The starting design is a 119-residue nanobody that sits with all three of its CDR loops against the double-stranded RNA-binding domain of ribonuclease 3 from Dehalococcoides mccartyi. Every structure and binding verdict here is computed, not measured.

Target sequence: DYKSRLQELIQAQLQLTPRYRITNFSGPEHNRLFIAEVYAEDRVFAEGSGRSKKEAETNAAKVALQQFEN

Starting nanobody: QVQLVESGGGLVQPGGSLRLSCAASGFTFRLSFMYWVRQAPGKGPEWLSHMNLVTGYKKYTDSVKGRFTISRDNAKNTLYLQMNSLKPDDTAVYYCVAEEFGRGSIKYWGQGTQVTVSS

Predicted starting complex, target first:
Amino acid sequence: DYKSRLQELIQAQLQLTPRYRITNFSGPEHNRLFIAEVYAEDRVFAEGSGRSKKEAETNAAKVALQQFEN
Amino acid sequence: QVQLVESGGGLVQPGGSLRLSCAASGFTFRLSFMYWVRQAPGKGPEWLSHMNLVTGYKKYTDSVKGRFTISRDNAKNTLYLQMNSLKPDDTAVYYCVAEEFGRGSIKYWGQGTQVTVSS
Repeated sequence: DYKSRLQELIQAQLQLTPRYRITNFSGPEHNRLFIAEVYAEDRVFAEGSGRSKKEAETNAAKVALQQFEN
Repeated sequence: QVQLVESGGGLVQPGGSLRLSCAASGFTFRLSFMYWVRQAPGKGPEWLSHMNLVTGYKKYTDSVKGRFTISRDNAKNTLYLQMNSLKPDDTAVYYCVAEEFGRGSIKYWGQGTQVTVSS
């Protein structure tokens, strides 16, 4: 679960708590694409997309975690 | 306003050691990716080392691996580079570079400190 992993990592190491918001959606009603941002304080970590709000948030968390792999 | 000030450079004999410091202000140091870069005369910039913001894992380019050690002190807003077993090829201006996490792709550069390795 990428959202849980991100929260554990950045709370422990950076003292930040990730939050999520849907910033956009597009496409026809039966094939809607959602865009989510993950952020903390005034810092935006990443964006993700998905066919549901939950999927978009999870993908945003995944992209954020990748920034700390190097 | 952002400032990065390198110090600790100078003239040293081959095989010697130097410790560079980079004092930082004007941004949130503990939430910033920090890097060392050098530029030798007539050459392009060479990225030497950085430290993973979260895990603390240290990465080095092959030419300095085993000889140089990066470290940071978040309480003092200072980045360090310990340079051992210096060679004439290490002669360069050394720069500290910072990039704040979650603030876009903007990198801030210091003005650099000269390191000269010569007999």

Numbering runs sequentially along each chain, with no antibody scheme. The binder's Leu31, Leu53, Val54 and Phe101 gather around a hydrophobic patch that includes target Leu14, Phe45 and Phe68. Beside it, the binder's Glu100 and Arg103 form salt bridges with target Arg43 and Asp42, respectively, while CDR2 reaches target Asn70. This design is the first baseline, meaning the best so far, and each variant mutates the baseline of the moment.

The first variant is p.Phe33Trp/p.Tyr57Phe/p.Gly102Arg. In the binder, Phe33 grazes target Gln67 and Phe68, Tyr57 has no lasting contact, and Gly102 shares a backbone hydrogen bond with target Val44. Next to the baseline, this variant is predicted to bind worse. The model cannot place it reliably, so there are no new contacts to explain the loss, and no single mutation can be blamed.

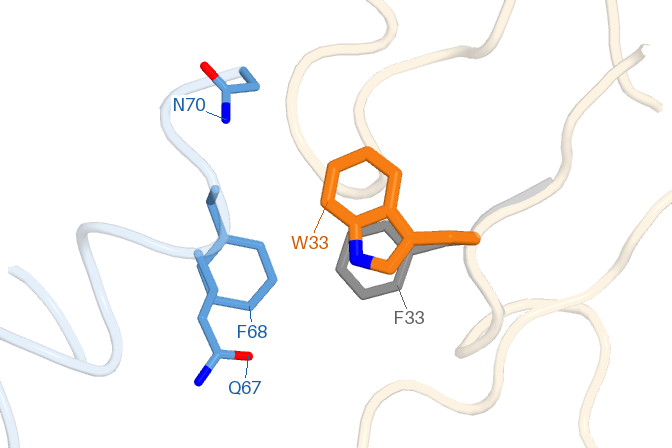
The p.Phe33Trp site near target Gln67, Phe68 and Asn70, with the variant laid onto the earlier pose, the old side chain gray, the new one orange and target residues blue. Here and below, any dashes link polar atoms that lie close in one sampled model; only those that persist from model to model count as bonds in the text.

In p.Phe33Trp/p.Leu53Tyr/p.Lys107Tyr, the same CDR1 mutation has different company. Leu53 in CDR2 rests against target Leu14 and Phe68, while Lys107 in CDR3 has no regular partner. Computed against the baseline, the outcome is negative for binding. Again the pose is uncertain and the cause unresolved, so the starting design stays.

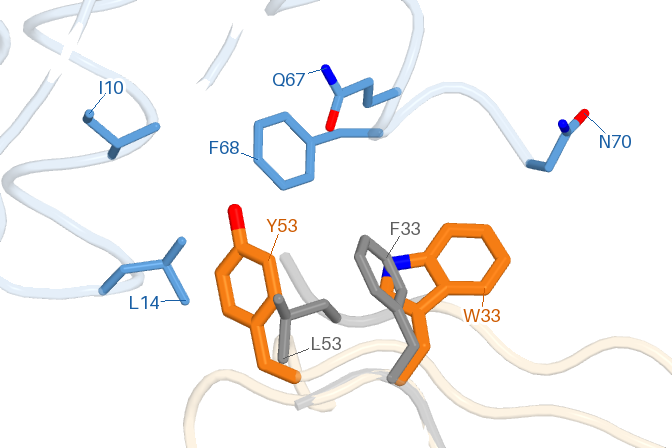
The p.Leu53Tyr and p.Phe33Trp sites near target Ile10, Leu14, Gln67, Phe68 and Asn70, with the variant laid onto the earlier pose.

The variant p.Tyr57Phe/p.Phe101Leu removes a hydroxyl from the idle Tyr57 and shrinks Phe101, which lies against target Leu14, Phe45 and Phe68 and makes a backbone hydrogen bond to target Arg43. Relative to the baseline, it is predicted to bind better, and both mutations carry forward. Leu101 keeps everything but the Leu14 contact, and Phe57 still has no steady partner. A smaller side chain may settle more easily into the patch, though the two mutations' effects cannot be separated.

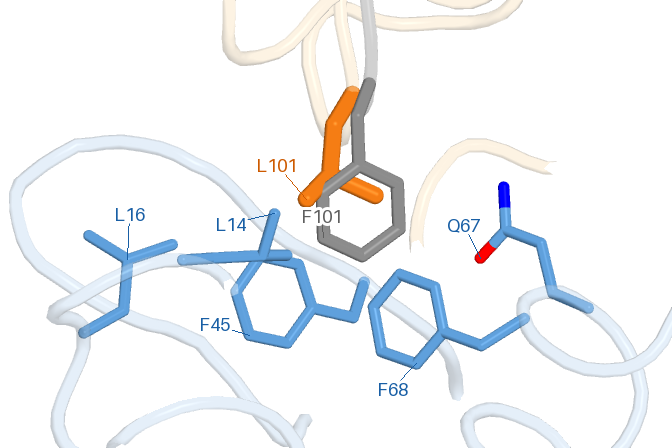
The p.Phe101Leu site with target Leu14, Leu16, Phe45, Gln67 and Phe68.

Now p.Phe33Trp comes alone, at a point where Phe33 only brushes target Gln67. My read of the prediction: probably a gain in affinity, which makes this the new baseline. Trp33 presses against both Gln67 and Phe68 of the target, so the larger ring plausibly spans a gap that phenylalanine leaves open. The earlier losses involving this mutation may reflect its companions or the different background.

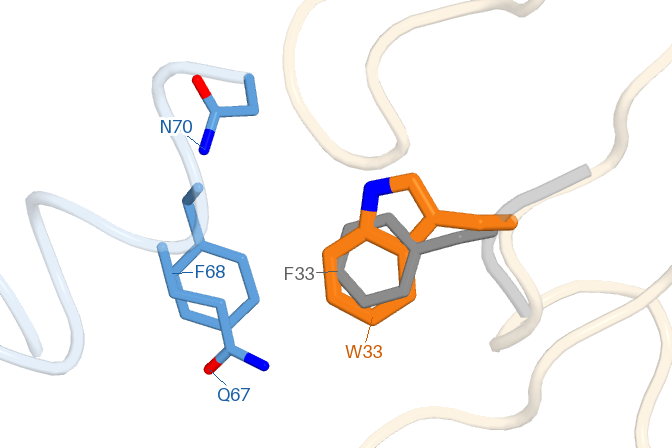
The p.Phe33Trp site with target Gln67, Phe68 and Asn70.

Next is p.Leu53Tyr/p.Glu99Ser/p.Gly102Arg. Leu53 by now only skims target Leu14, Glu99 in CDR3 has no stable contact, and Gly102 has its backbone bond to target Val44. The trio yields a binder expected to grip more firmly than the baseline, and all three are kept. Tyr53 nestles against target Leu14, Phe45 and Phe68, and Ser99 lightly touches target Arg43. Arg102 lies along target Gln67 and hydrogen-bonds to the backbone of that residue and of Asn70.

The pose shifts too. The binder's Arg30 trades a hydrogen bond to target Leu14 for a salt bridge with Glu41, and its Val54 leaves Leu14. At target Arg43, the binder's Thr28 swaps a hydrogen bond for packing and its Leu31 gains a backbone bond. Fuller coverage of the patch and a new polar anchor could both contribute. Tyr53 and Arg102 each appeared in a losing variant, so context evidently matters.

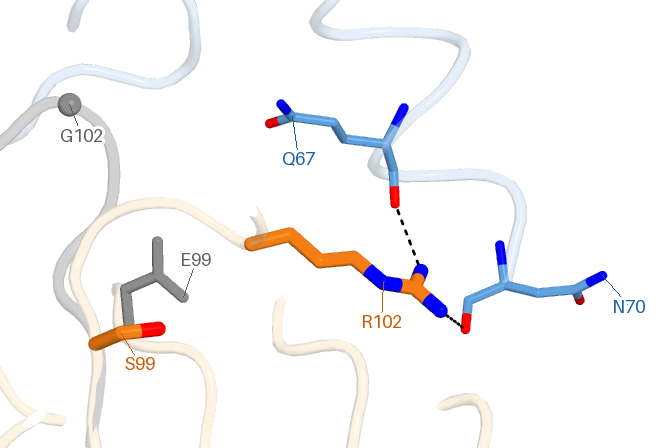
The p.Gly102Arg and p.Glu99Ser sites with target Gln67 and Asn70, the old binder laid onto the new pose.

The mutation p.Leu101Met revisits a CDR3 side chain that, in the shifted pose, leans on target Val44 and Phe45. Under it, the modelled interface becomes stronger, and the baseline moves again. Met101 keeps both contacts and adds target Ala46 and Glu47. Methionine is longer than leucine, unbranched and flexible, which likely lets it follow this strand further.

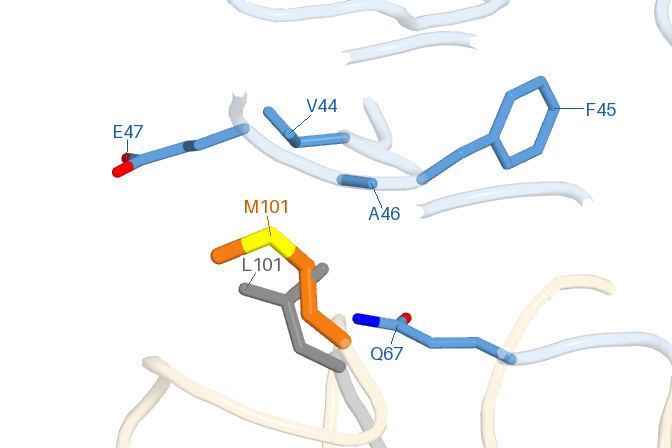
The p.Leu101Met site with target Val44, Phe45, Ala46, Glu47 and Gln67.

One position back, p.Glu100Ile replaces a glutamate that lies against target Arg43 and Val44 and hydrogen-bonds to the Val44 backbone. Next to the baseline, the variant is predicted to bind far worse. Ile100 holds on to Arg43 alone. Elsewhere the binder's Thr28 trades packing for a backbone bond to Arg43, its Leu31 loses target Glu41, and its His50 loses a hydrogen bond to target Asn70. A hydrocarbon side chain cannot bond to the strand's backbone, and that loss probably loosens the wider fit.

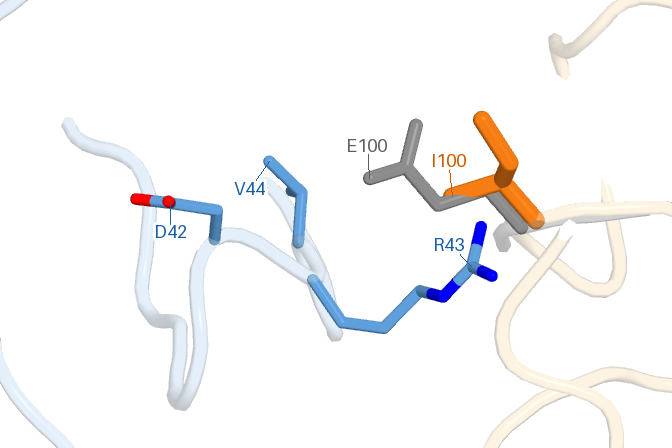
The p.Glu100Ile site with target Asp42, Arg43 and Val44.

The pair p.Thr28Asp/p.Arg102Lys touches two loops. Thr28 in CDR1 hydrogen-bonds to target Asp42 and contacts Arg43, while Arg102 bonds to the backbone of target Gln67 and Asn70. Computed against the baseline, the outcome is strongly negative for binding. Asp28 stays against Arg43 but loses the Asp42 bond and brings a negative charge close to target Glu41, which the binder's Leu31 no longer touches. Lys102 still reaches both of arginine's partners. Charge repulsion is therefore the more visible suspect, although lysine's smaller bonding group may also cost something.

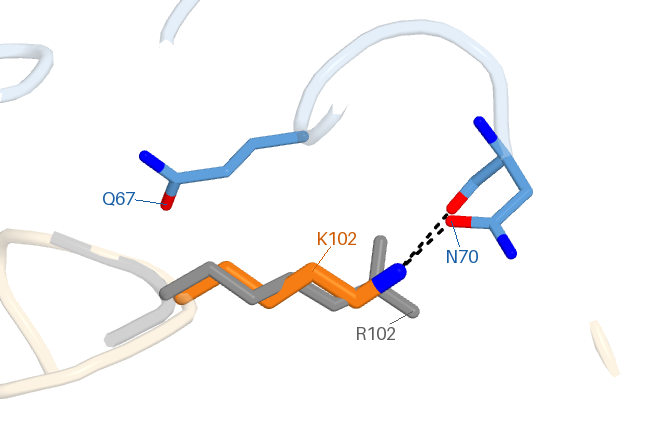
The p.Arg102Lys site with target Gln67 and Asn70.

With p.Glu100Tyr/p.Arg103His, the glutamate bonded to target Val44 changes together with Arg103, now only in glancing contact with target Gln67. Relative to the baseline, the variant is predicted to bind much worse. His103 is just as peripheral, while Tyr100, like isoleucine, keeps only target Arg43. The binder's His50, Asn52 and Met101 also lose contacts with target Asn70, Phe68 and Glu47, respectively. The repeated pattern points toward the missing glutamate, without clearing His103.

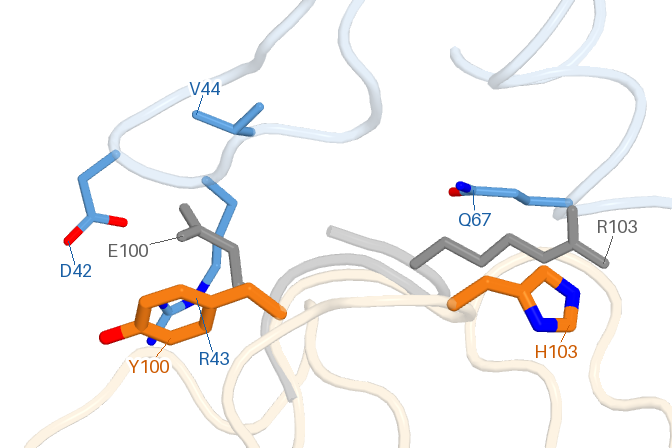
The p.Glu100Tyr and p.Arg103His sites with target Asp42, Arg43, Val44 and Gln67.

In CDR2, p.Phe57Gly removes a ring that has come to rest on target Asn70. My read of the model: probably a large loss in affinity. Gly57 makes no steady contact, and the bond from the binder's His50 to the Asn70 backbone disappears too. The ring may hold the end of the target chain in place, and glycine may also make the loop floppier. A position that starts out idle can matter once the pose moves.

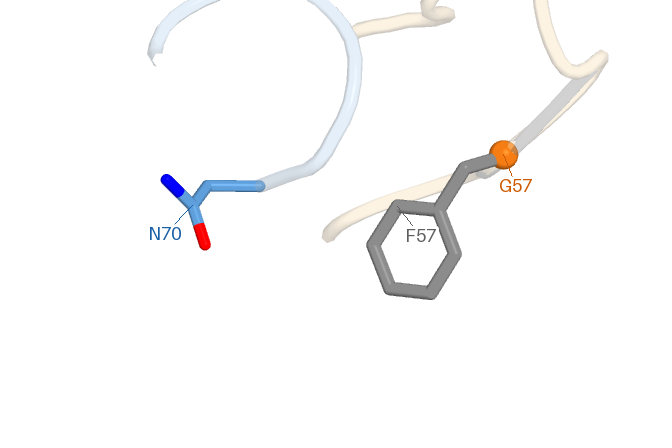
The p.Phe57Gly site with target Asn70.

The variant p.Tyr53Pro/p.Ser99Phe changes the tyrosine lying on target Leu14, Phe45 and Phe68, and the serine at the fringe of target Arg43. It yields a binder expected to grip far less firmly than the baseline. No dependable pose emerges. Proline would give up the aromatic surface and constrain the backbone, while phenylalanine might crowd the space at 99, but both explanations are conjecture.

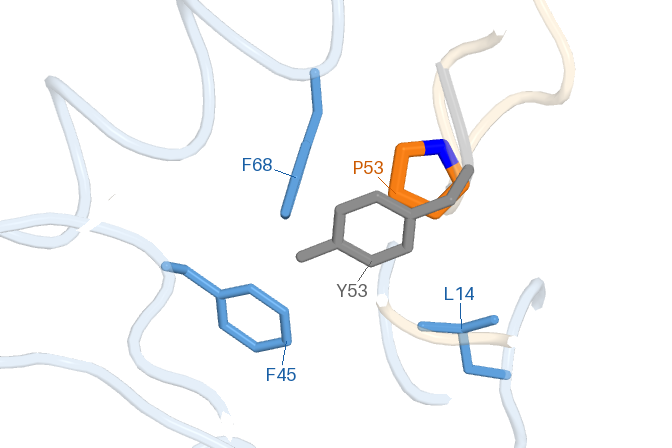
The p.Tyr53Pro site with target Leu14, Phe45 and Phe68.

Two aliphatic side chains change in p.Leu31Arg/p.Val54Pro. Leu31 touches target Leu14, Leu16, Glu41 and Arg43, with a backbone bond to the last, and Val54 fits against target Leu9, Ile10, Gln13 and Phe68. Under these mutations, the predicted interface becomes much weaker. The model settles on no clear arrangement. Arginine could be unwelcome between leucines and another arginine, and proline could distort CDR2.

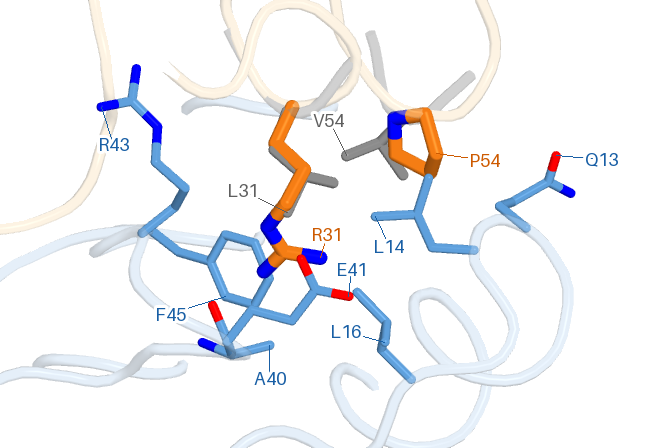
The p.Leu31Arg and p.Val54Pro sites near target Gln13, Leu14, Leu16, Ala40, Glu41, Arg43 and Phe45, with the variant laid onto the earlier pose.

In p.Glu100Val/p.Met101Tyr/p.Arg102Thr, three consecutive CDR3 residues change. Glu100 and Met101 follow the target strand from Arg43 to Glu47, and Arg102 reaches target Gln67 and Asn70. Next to the baseline, this variant is predicted to bind far worse. Its placement is unreliable, so the blame cannot be divided. Valine lacks glutamate's hydrogen-bonding group, tyrosine is bulkier than methionine, and threonine is probably too short to replace arginine.

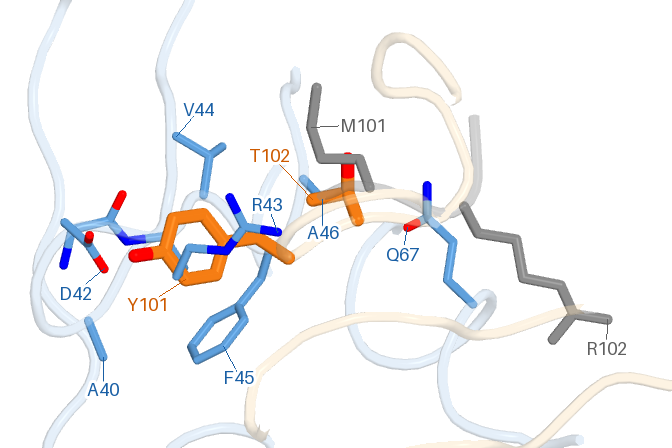
The p.Met101Tyr and p.Arg102Thr sites near target Ala40, Asp42, Arg43, Val44, Phe45, Ala46 and Gln67, with the variant laid onto the earlier pose.

Then comes p.Arg30His/p.Asn52Lys/p.Tyr53Ile. The binder's Arg30 pairs with target Glu41, its Asn52 touches target Phe68 and bonds to that residue's backbone, and its Tyr53 covers the hydrophobic patch. Computed against the baseline, the outcome is heavily negative for binding. With no trustworthy pose, I can only infer that a salt bridge, a short hydrogen bond and aromatic packing are all put at risk together.

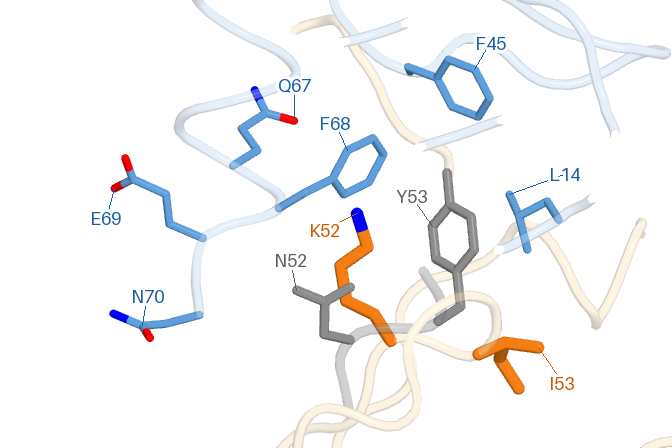
The p.Asn52Lys and p.Tyr53Ile sites near target Leu14, Phe45, Gln67, Phe68, Glu69 and Asn70, with the variant laid onto the earlier pose.

The mutation p.Phe57Arg puts a long, charged side chain in place of the ring against target Asn70. Relative to the baseline, it is predicted to bind much worse. The model offers no convincing complex to inspect. Since both glycine and arginine lose here, the position seems to need more than bulk, perhaps a flat, uncharged surface.

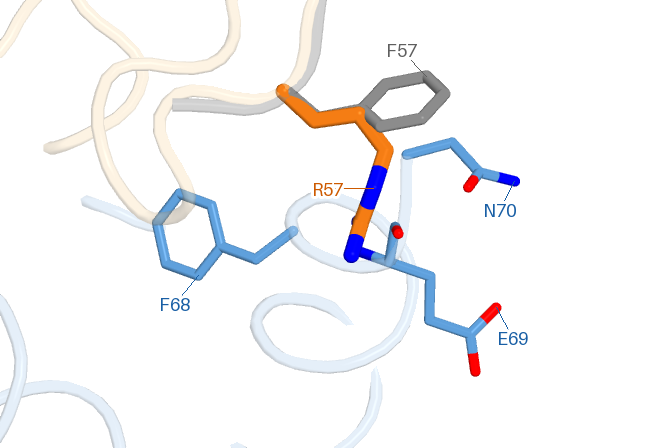
The p.Phe57Arg site near target Phe68, Glu69 and Asn70, with the variant laid onto the earlier pose.

With p.His50Asn, a smaller polar residue replaces the CDR2 histidine that bonds to the backbone of target Asn70. My read of the prediction: probably a steep loss in affinity. Asn50 finds no steady partner, presumably because it falls short. The binder's Thr55 and Arg102 gain hydrogen bonds to target Asn70 and Glu69, respectively, but its Glu100 loses the Val44 bond, its Asn52 no longer packs against target Phe68, and its Thr28 loses packing with target Arg43. The new bonds apparently do not make up for this.

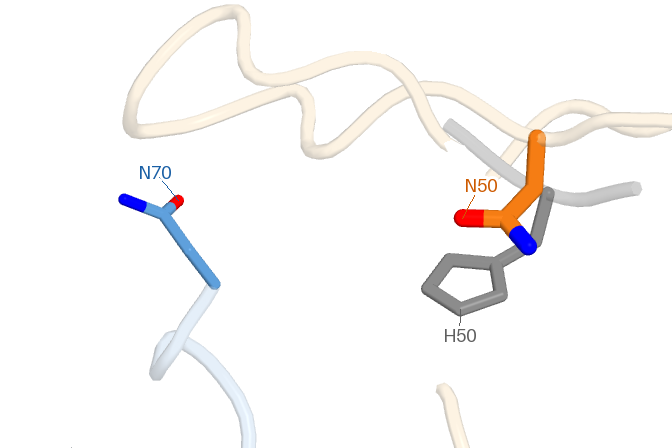
The p.His50Asn site with target Asn70.

The best design overall is the baseline established by p.Leu101Met. Written against the start, it is p.Phe33Trp/p.Leu53Tyr/p.Tyr57Phe/p.Glu99Ser/p.Phe101Met/p.Gly102Arg. It is predicted to bind far better than the starting nanobody, with a confidently modelled interface.

Final nanobody: QVQLVESGGGLVQPGGSLRLSCAASGFTFRLSWMYWVRQAPGKGPEWLSHMNYVTGFKKYTDSVKGRFTISRDNAKNTLYLQMNSLKPDDTAVYYCVASEMRRGSIKYWGQGTQVTVSS

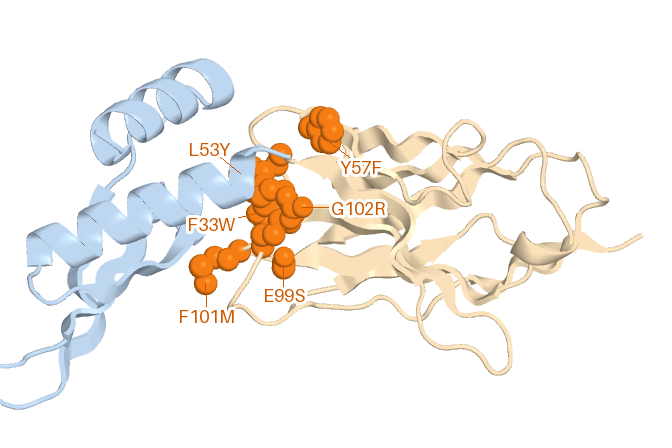
The whole final complex, with the target pale blue, the binder pale orange and the side chains that differ from the start as orange spheres.

The predictions favor a binder that covers the target's hydrophobic patch and is anchored on either side by hydrogen bonds to the target backbone. On the patch around target Leu14, Phe45 and Phe68, that means aromatic Trp33 and Tyr53, flanked by aliphatic Leu31 and Val54. Along the strand from target Arg43 to Glu47, it means a hydrogen-bonding glutamate at binder position 100 and a flexible methionine at 101, with the binder's Arg30 pairing with target Glu41 nearby. Around target Gln67 to Asn70, the model favors the polar groups of the binder's His50, Asn52 and Arg102, plus a ring at 57. Asn70 ends the sequence shown, so that site could differ in the full-length protein.

Single mutations give the clearest support to Trp33, His50, Phe57, Glu100 and Met101 in the binder, and they argue against a hydrophobic residue at 100, a shorter one at 50, and glycine or arginine at 57. More tentatively, since these changes came in groups, the predictions disfavor an acid at 28 near target Glu41, a positive charge at 31, and proline at 53 or 54.